# An antibody Fv against the S1-like domain-containing protein of Cytomitobacter

Target sequence: MSSTSIQFYGIVESICAGRIIVLLQEEVKTKTKVKENTRIAASLSGRIKNNKIRITIGDKVRLNVNSDNLQKGIIVFREK

Starting heavy and light chains, each numbered sequentially: VH: EVQLQQSGPELVKPGASVKISCKASGYGIDYLIINWMKQSPEKSLEWIGEILLLNGETTDNQKFKAKATLTVDKSSSTAYMQLKSLTSEDSAVYYCARDSLLYWGQGTSVTVSS VL: DIVLTQSPASLAVSLGQRATISCRASESVEYHGYDNLQWYQQKPGQPPKVLIYAASRLFSGVPARFSGSGSGTDFSLNIHPVEEDDIAMYFCQQSKKFPLTFGGGTKLEIK

Structure prediction before any mutation:
């Protein structure tokens, strides 16, 4: 059984004990708006950590979400 | 606007239990986390634990694990904290808060008296 | 547990002057460039209200005379100029790891 990764834009809403809550905005590929006020728990990708990219509340990010678990994501890029 | 509305003051006898509510309104529901804090007059604030409104998953402060039980009613967007085996040391104001403690409820006073 | 030590416990400042409150953490509260340190004001009979998050970020609606500084383990809240409305208790709080913990508080008075 294979799963697919879906990429979304989101806004970092809170950070607590390493847990990052992201308010989802839209799917990157289709530009489809996400249901209003959809939130997801996210972790930092190895690339973000290894390159010491700072993530803070209010940042726009891209995150990968496994289609089999739409409640968790991985932040792969900070937009601004 | 984010609002948290807590239940009213409680006057209870030692040994009893009390259940405090925290109703969330004006927000989306997917990963809302409600935190609980205790503030007694002579002490700083203490974090009791947190609960995810969506599914009732908790992270508890070990100090309060035997004292406090956190639950949710997802349909009413309400978090609950039950305090059991009350003593005078449990007399305090209890707060709920969300979003890394950026938004706080108004507080619920619990007085344990013989 | 991360212990937060505030100093002083009580502070009296003349109107228009600067108030500085210190918060020291027993270990770093930094996470990948984010300092997990908040400052709160609490007036009698009211819940705490956030002033500063991420050590130095001013919360929406908070007057610019409040500012936060520091990183890692040593943090300060500054109030300049001090106004009558600033009479309150002030707390620092960390969200780096569980259990979340608060400083012991600082009472600000006008002398």
């Amino acid at each position: 059984m294979s799963s697919t990764s879906i990429q979304f834009y989101g806004i970092v809403e809170s950070i607590c004990a390493g847990r990052i809550i992201v308010l989802l905005q839209e799917e990157v590929k289709t530009k489809t708006k996400v249901k209003e006020n959809t939130r997801i728990a996210a972790s930092l990708s190895g690339r973000i950590k290894n390159n010491k990219i700072r993530i803070t509340i209010g940042d726009k990010v891209r995150l990968n979400v496994n289609s089999d678990n739409l409640q968790k994501g991985i932040i792969v890029f900070r937009e601004k | 606007e984010v609002q948290l509305q807590q239940s009213g003051p409680e006057l209870v006898k030692p040994g009893a239990s009390v259940k405090i509510s925290c109703k969330a309104s004006g927000y989306g529901i997917d990963y809302l986390i409600i935190n609980w804090m205790k503030q007694s007059p002579e002490k700083s604030l203490e974090w009791i634990g947190e609960i995810l409104l969506l599914n009732g998953e908790t992270t508890d402060n070990q100090k309060f694990k035997a004292k406090a039980t956190l639950t949710v009613d997802k349909s009413s967007s309400t978090a609950y904290m039950q305090l059991k085996s009350l003593t005078s040391e449990d007399s305090a104001v209890y707060y709920c808060a969300r979003d890394s403690l950026l938004y706080w409820g108004q507080g619920t006073s619990v007085t344990v008296s013989s | 547990d991360i212990v937060l030590t505030q100093s002083p416990a009580s502070l009296a400042v003349s109107l228009g002057q600067r108030a500085t409150i210190s918060c020291r953490a027993s270990e770093s509260v930094e996470y990948h460039g984010y300092d997990n340190l908040q400052w709160y004001q609490q007036k009698p009979g009211q819940p705490p209200k956030v002033l500063i998050y991420a050590a130095s970020r001013l919360f929406s609606g908070v007057p610019a005379r409040f500012s936060g500084s520091g990183s890692g383990t040593d943090f300060s809240l500054n109030i300049h100029p001090v106004e009558e409305d600033d009479i309150a208790m002030y707390f620092c709080q960390q969200s780096k790891k569980f259990p979340l913990t608060f400083g012991g508080g600082t009472k600000l008075e006008i002398k």

All structures and binding outcomes here are computed predictions, not measurements.

## Heavy L54F/light L100Y

Problem: How would you characterise the impact of heavy L54F/light L100Y on the bound state?

Solution: The bound state is predicted to be greatly destabilised, so the starting design remains the incumbent. Originally, heavy L54 grazes target Q71 and light L100 rests against target C16. With both leucines replaced by aromatics, the Fv cannot be placed reliably on the target. A ring may be too bulky beside target C16, but either mutation could be responsible.

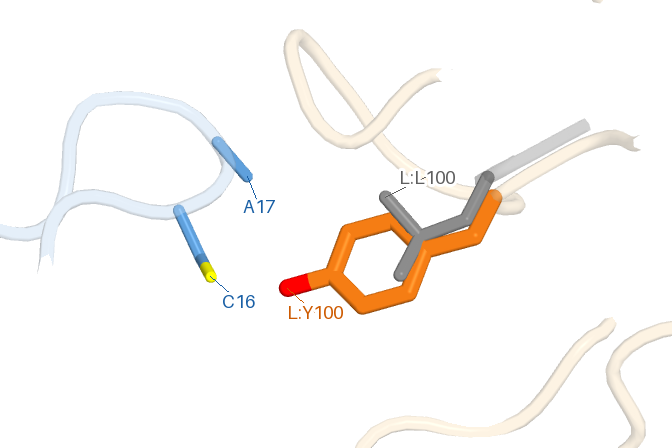
Light L100Y near target C16 and A17, with the old side chain gray, the new one orange and target residues blue. The close-ups each come from a single predicted structure, whose polar contacts are dashed; the text follows the consensus of the predictions, so the two can differ.

## Heavy L54I/light G33L

Problem: Characterise the effect of heavy L54I/light G33L on binding to the target.

Solution: Neutral: predicted binding is essentially unaltered, and the incumbent stays. Heavy I54 skims target Q71 just as leucine does. In CDR-L1, light G33 hardly reaches target R54, whereas leucine lies against target K52 and R54 and hydrogen-bonds to the latter through its backbone. Heavy R98 gains a salt bridge to target E13 and heavy D99 meets target S14, while light Y34 loses target I57. The added contacts bring no net benefit.

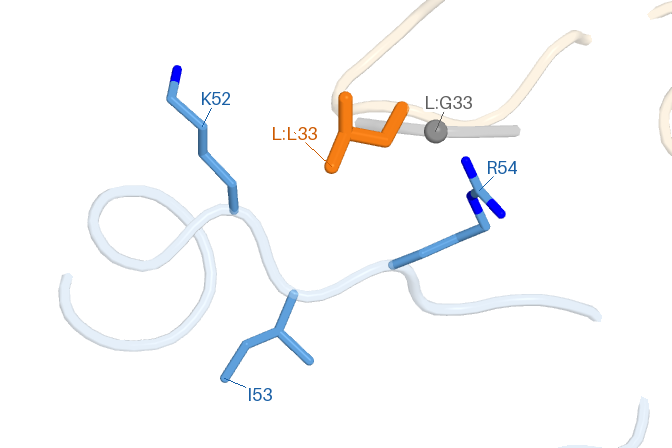
Light G33L beside target K52, I53 and R54.

## Heavy E50D

Problem: How does heavy E50D alter the way the binder recognises the target?

Solution: Predicted recognition is about the same, and the mutation is not kept. This CDR-H2 position forms a salt bridge with target R19 using either acid, which suggests that charge matters more here than reach. Elsewhere, heavy R98 pairs with target E13, heavy D99 and S100 settle against target S14, and heavy Y31 leaves target I40.

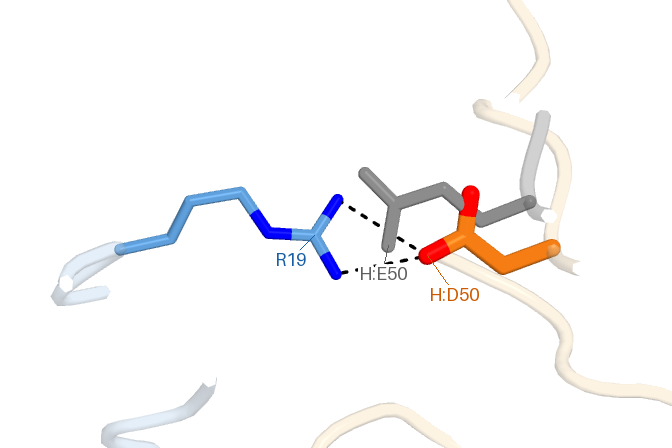
Heavy E50D beside target R19.

## Heavy D99E/light G33R

Problem: If heavy D99E/light G33R were adopted, would it be worth keeping for binding purposes?

Solution: Yes, predicted binding improves, and this candidate becomes the incumbent. Heavy D99, in CDR-H3, sits close to the like-charged target E13. Glutamate, one methylene longer, instead forms a salt bridge with target R19, hydrogen-bonds to target S14 and lies against target S14 and C16. Light R33 reaches target K52 and R54, which glycine largely misses, and hydrogen-bonds to the K52 backbone. Heavy R98 also pairs with target E13, while heavy Y31 loses target I40.

Exchanging repulsion for attraction at heavy 99 is a plausible source of the gain, though this candidate cannot separate the two mutations.

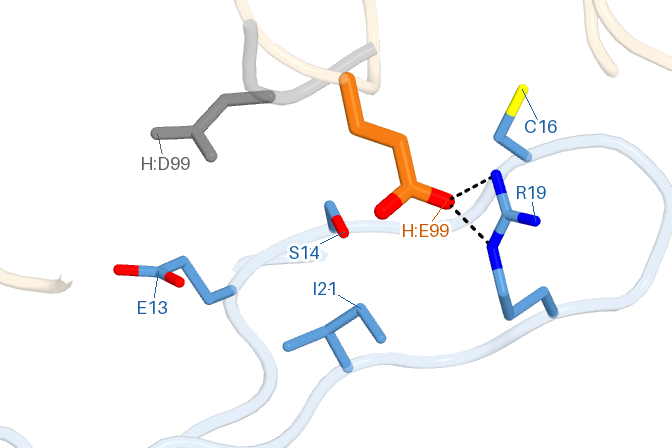
Heavy D99E among target E13, S14, C16, R19 and I21.

## Heavy I33E

Problem: How would you characterise the impact of heavy I33E on the bound state?

Solution: The modelled bound state is destabilised, so the incumbent stands. Heavy I33, in CDR-H1, leans against target R19, and glutamate turns that contact into a salt bridge. However, heavy E50 and E99 already pair with this arginine, so another acid may crowd negative charge together and cost more to desolvate than it returns. Light R57 also comes near the like-charged target R54.

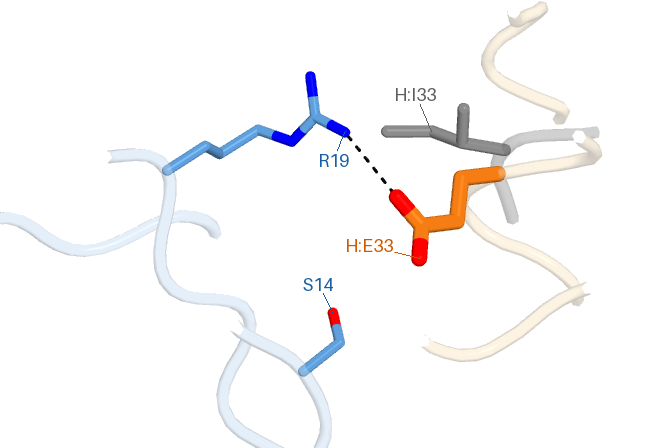
Heavy I33E near target S14 and R19.

## Light Y31W

Problem: Characterise the effect of light Y31W on binding to the target.

Solution: Favourable: predicted binding improves, and light W31 joins the incumbent. Tyrosine at this CDR-L1 position rests only on target G18. Tryptophan keeps that contact and extends over target I15, I20 and L44. The mutation is made alone, so the gain belongs to it, probably because the broad indole ring covers a hydrophobic patch that tyrosine leaves open.

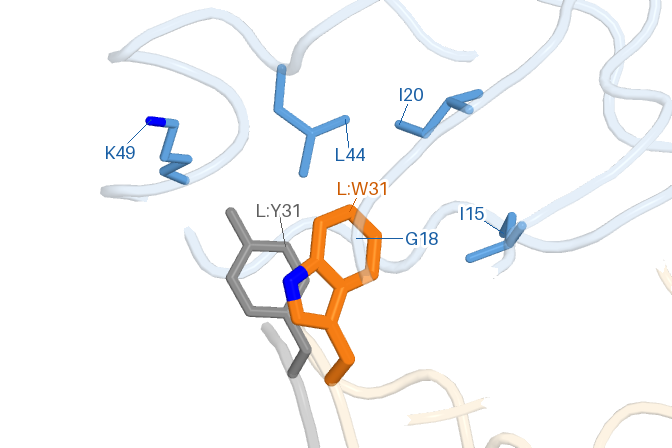
Light Y31W among target I15, G18, I20, L44 and K49.

## Light W31F/N36Q

Problem: How does light W31F/N36Q alter the way the binder recognises the target?

Solution: Predicted recognition worsens, and neither mutation is kept. Light F31 still covers target I15, G18 and I20 but falls short of target L44. Light N36 only brushes target I15, whereas glutamine presses against it and hydrogen-bonds to its backbone. Heavy G28 gains a backbone hydrogen bond to target R39, and heavy S100 slips off target S14. The smaller ring may explain the decline, although the glutamine could contribute despite its new bond.

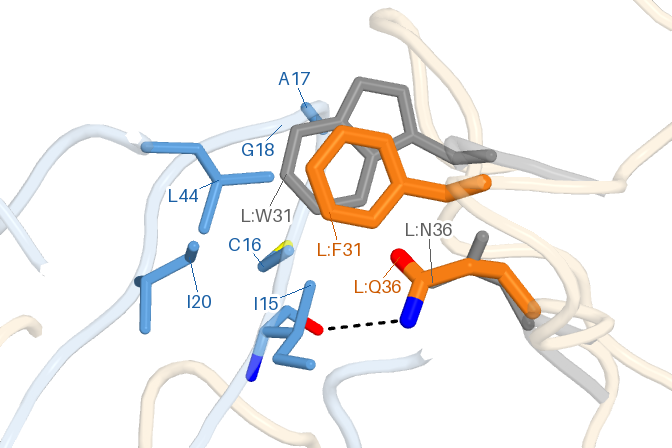
Light W31F/N36Q near target I15, C16, A17, G18, I20 and L44.

## Heavy E50D/light N36F

Problem: If heavy E50D/light N36F were adopted, would it be worth keeping for binding purposes?

Solution: No, predicted binding declines steeply, and the incumbent stays. Before the change, heavy E50 pairs with target R19 and light N36 sits at the edge of target I15. Afterwards, no dependable binding arrangement emerges. Since heavy E50D alone is tolerated in the starting design, suspicion falls on light F36, whose ring may not fit there.

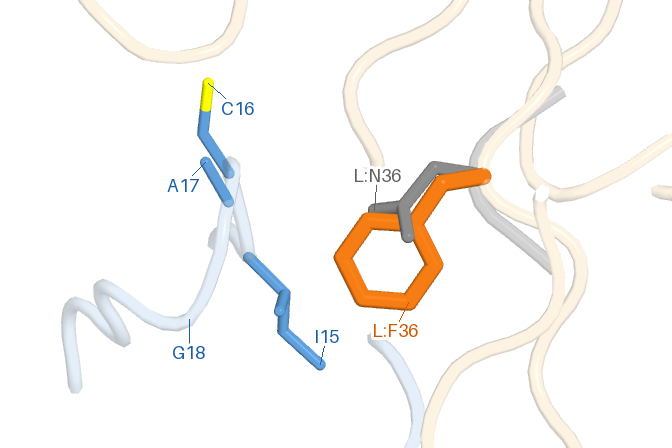
Light N36F near target I15, C16, A17 and G18.

## Heavy I29L/light R33G

Problem: How would you characterise the impact of heavy I29L/light R33G on the bound state?

Solution: The computed bound state is about as stable as before, and the incumbent is retained. Heavy I29 skirts target N37, T38 and R39, while leucine skirts only N37. Returning light 33 to glycine gives up the packing and hydrogen bonds with target K52 and R54, though heavy G28 gains a backbone hydrogen bond to target R39. The arginine appears dispensable, which points to heavy D99E as the likelier source of their earlier joint gain.

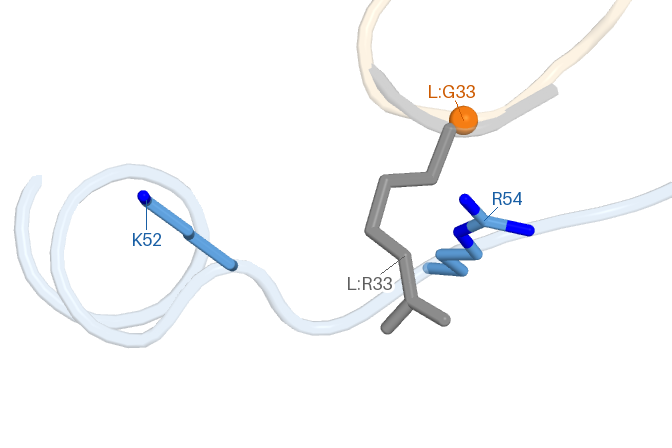
Light R33G beside target K52 and R54.

## Heavy I33K/light S95T

Problem: Characterise the effect of heavy I33K/light S95T on binding to the target.

Solution: Neutral: predicted binding scarcely moves, so the incumbent stays. Heavy K33 replaces isoleucine's packing against target R19 with a nearby like charge. In CDR-L3, light T95 preserves serine's contact with target C16 and its backbone hydrogen bond with target A17, and light F98 gains contact with target R19. The contacts do not clearly explain why lysine is tolerated, though the neighbouring heavy-chain acids might offset its charge.

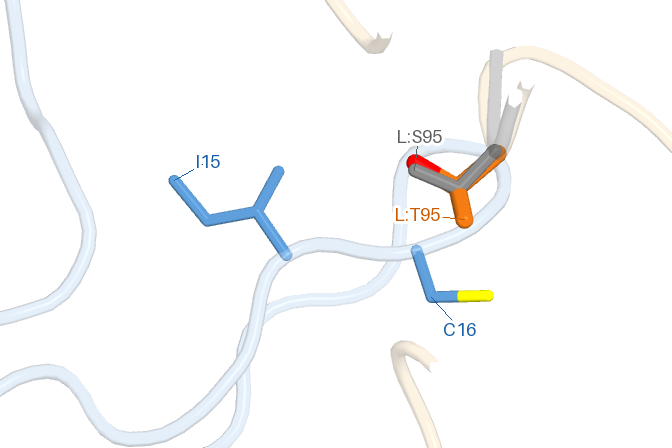
Light S95T beside target I15 and C16.

## Heavy S100G/light N36D

Problem: How does heavy S100G/light N36D alter the way the binder recognises the target?

Solution: Predicted recognition worsens greatly, and the candidate is dropped. Heavy S100 rests against target S14, which glycine hardly reaches. Light D36 hovers near target I15, C16 and A17, making no firmer contact than asparagine does with I15. Heavy R98 loses its salt bridge to target E13, and heavy E99 stops packing against target S14 and C16. Glycine may loosen CDR-H3, or the new charge may disturb its surroundings; the two effects are not separated.

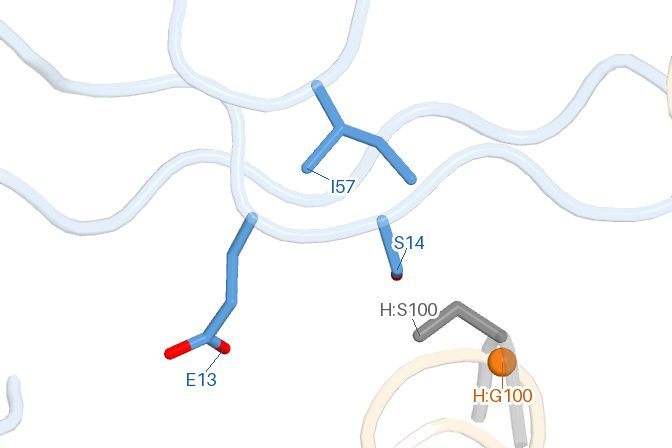
Heavy S100G near target E13, S14 and I57.

## Heavy D30S/L102F

Problem: If heavy D30S/L102F were adopted, would it be worth keeping for binding purposes?

Solution: Yes, binding is predicted to improve, and both mutations enter the incumbent. Heavy D30, which by now only grazes target Q71, becomes a serine that hydrogen-bonds to the backbone of target R39. In CDR-H3, heavy L102 scarcely meets target I57, whereas phenylalanine sits against it. Heavy S100 also gains a hydrogen bond to the backbone of target E13. A small hydroxyl suits an exposed backbone and a ring suits a hydrophobic side chain, so either mutation or both may help.

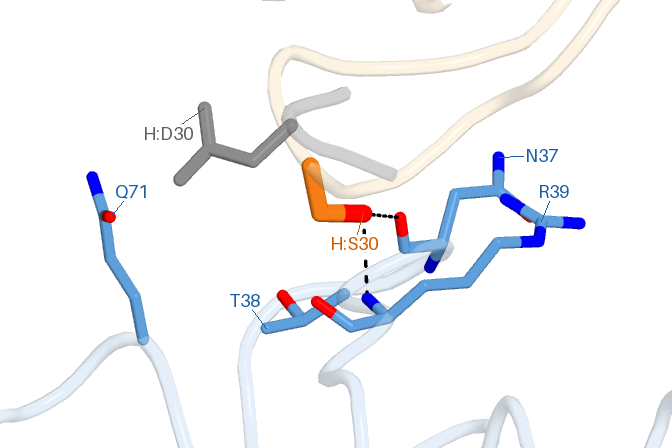
Heavy D30S near target N37, T38, R39 and Q71.

## Heavy G28Q/light L100E

Problem: How would you characterise the impact of heavy G28Q/light L100E on the bound state?

Solution: The bound state is predicted to be strongly destabilised, and the incumbent holds. Heavy 28 stays peripheral, brushing target N37 as glycine and target K35 and T38 as glutamine. Light E100 still contacts target C16, but puts a charge where leucine offers a nonpolar surface. Heavy E99 loses its hydrogen bond to target S14 and its contact with target C16, and heavy S100 loses its bond to target E13. An acid beside the cysteine may unsettle CDR-H3, though replacing the glycine could also matter.

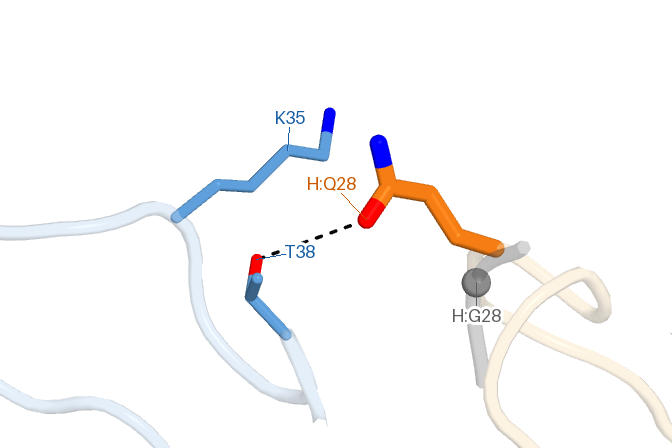
Heavy G28Q near target K35 and T38.

## Heavy I29L/light R33G

Problem: With heavy S30 and F102 now present, characterise the effect of heavy I29L/light R33G on binding to the target.

Solution: Neutral: predicted binding is little altered, and the incumbent is kept. Neither residue at heavy 29 makes lasting contact with the target. Light G33 surrenders arginine's packing and hydrogen bonds with target K52 and R54, but also removes a positive charge from beside R54. These effects may roughly cancel.

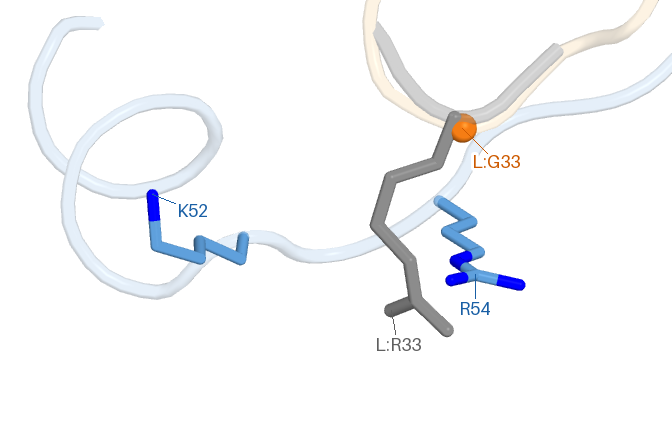
Light R33G next to target K52 and R54.

## Heavy I33V/F102Y

Problem: How does heavy I33V/F102Y alter the way the binder recognises the target?

Solution: Predicted recognition becomes much worse, so neither mutation is carried forward. The shorter heavy V33 nearly loses isoleucine's contact with target R19, while heavy Y102 meets target I57 as phenylalanine does. Heavy E99 loses its hydrogen bond to target S14 and its packing against target S14 and C16, and now lies near the like-charged target E13. Heavy G28 gains a backbone hydrogen bond to target R39. The disruption around heavy E99 probably matters, but it could stem from either the smaller side chain or the added hydroxyl.

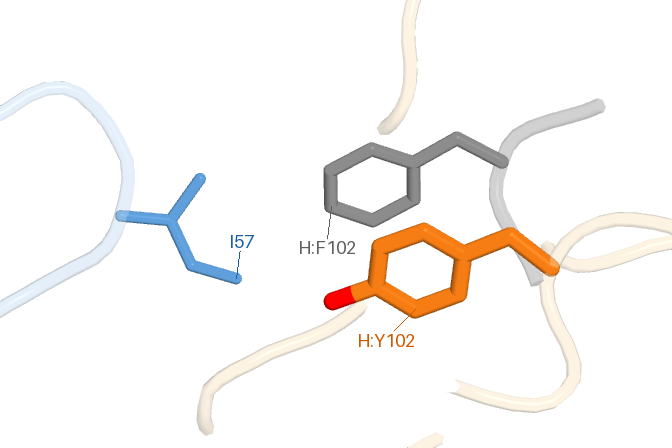
Heavy F102Y beside target I57.

## Light R33G/D35Q

Problem: If light R33G/D35Q were adopted, would it be worth keeping for binding purposes?

Solution: Not especially; predicted binding barely changes, and the incumbent remains. Light G33 again gives up the contacts with target K52 and R54, along with the repulsion from R54. Light 35 has no persistent target contact as either aspartate or glutamine. With a different partner mutation, the arginine again appears optional.

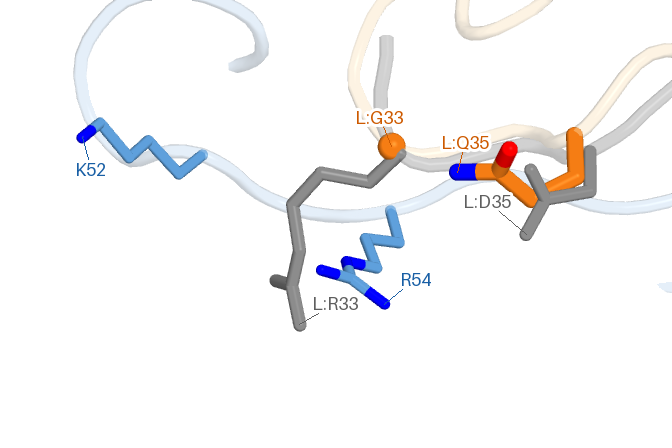
Light R33G/D35Q near target K52 and R54.

## The resulting design

The best design overall carries heavy D30S/D99E/L102F and light Y31W/G33R. It is predicted to bind far better than the starting design, with moderate confidence in the modelled interface.

Final sequences: VH: EVQLQQSGPELVKPGASVKISCKASGYGISYLIINWMKQSPEKSLEWIGEILLLNGETTDNQKFKAKATLTVDKSSSTAYMQLKSLTSEDSAVYYCARESLFYWGQGTSVTVSS VL: DIVLTQSPASLAVSLGQRATISCRASESVEWHRYDNLQWYQQKPGQPPKVLIYAASRLFSGVPARFSGSGSGTDFSLNIHPVEEDDIAMYFCQQSKKFPLTFGGGTKLEIK

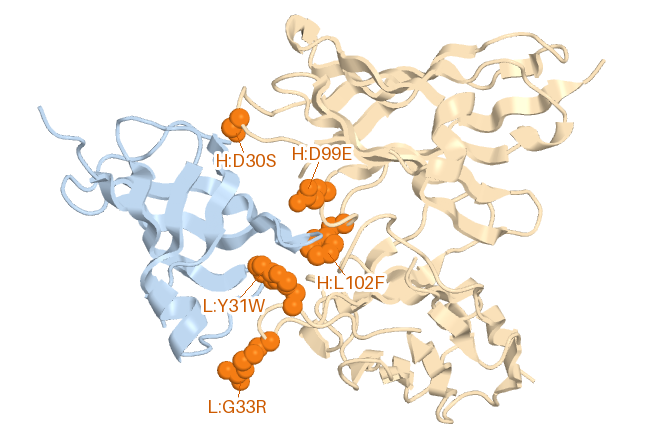
The whole final complex, with the target pale blue, the binder pale orange and side chains that differ from the start as orange spheres.

## What this target wants from a binder

The predictions favour an interface centred on target E13 through I21. Heavy E99 reaches target S14, C16 and R19, heavy R98 pairs with target E13, and heavy S100 bonds to that residue's backbone. An acid at heavy 50 also pairs with target R19, while light S95, F98 and L100 cover target C16 and A17.

On the hydrophobic surfaces, the predictions favour aromatics. The clearest case is light W31 across target I15, G18, I20 and L44. Heavy F102, light Y34 and light Y53 meet target I57, and heavy Y31 covers target I21, R39 and A41. Heavy S30 supplies a small hydroxyl for the target R39 backbone, though its benefit is not separated from that of heavy F102. Light 33 appears permissive despite its contacts.

The predictions argue against an extra acid at heavy 33 and against changes that pull heavy E99 away from target S14 and C16. Replacing light N36 or L100, shrinking light W31 or heavy S100, and combining heavy I33V/F102Y also fare poorly, although all of this evidence comes from paired mutations.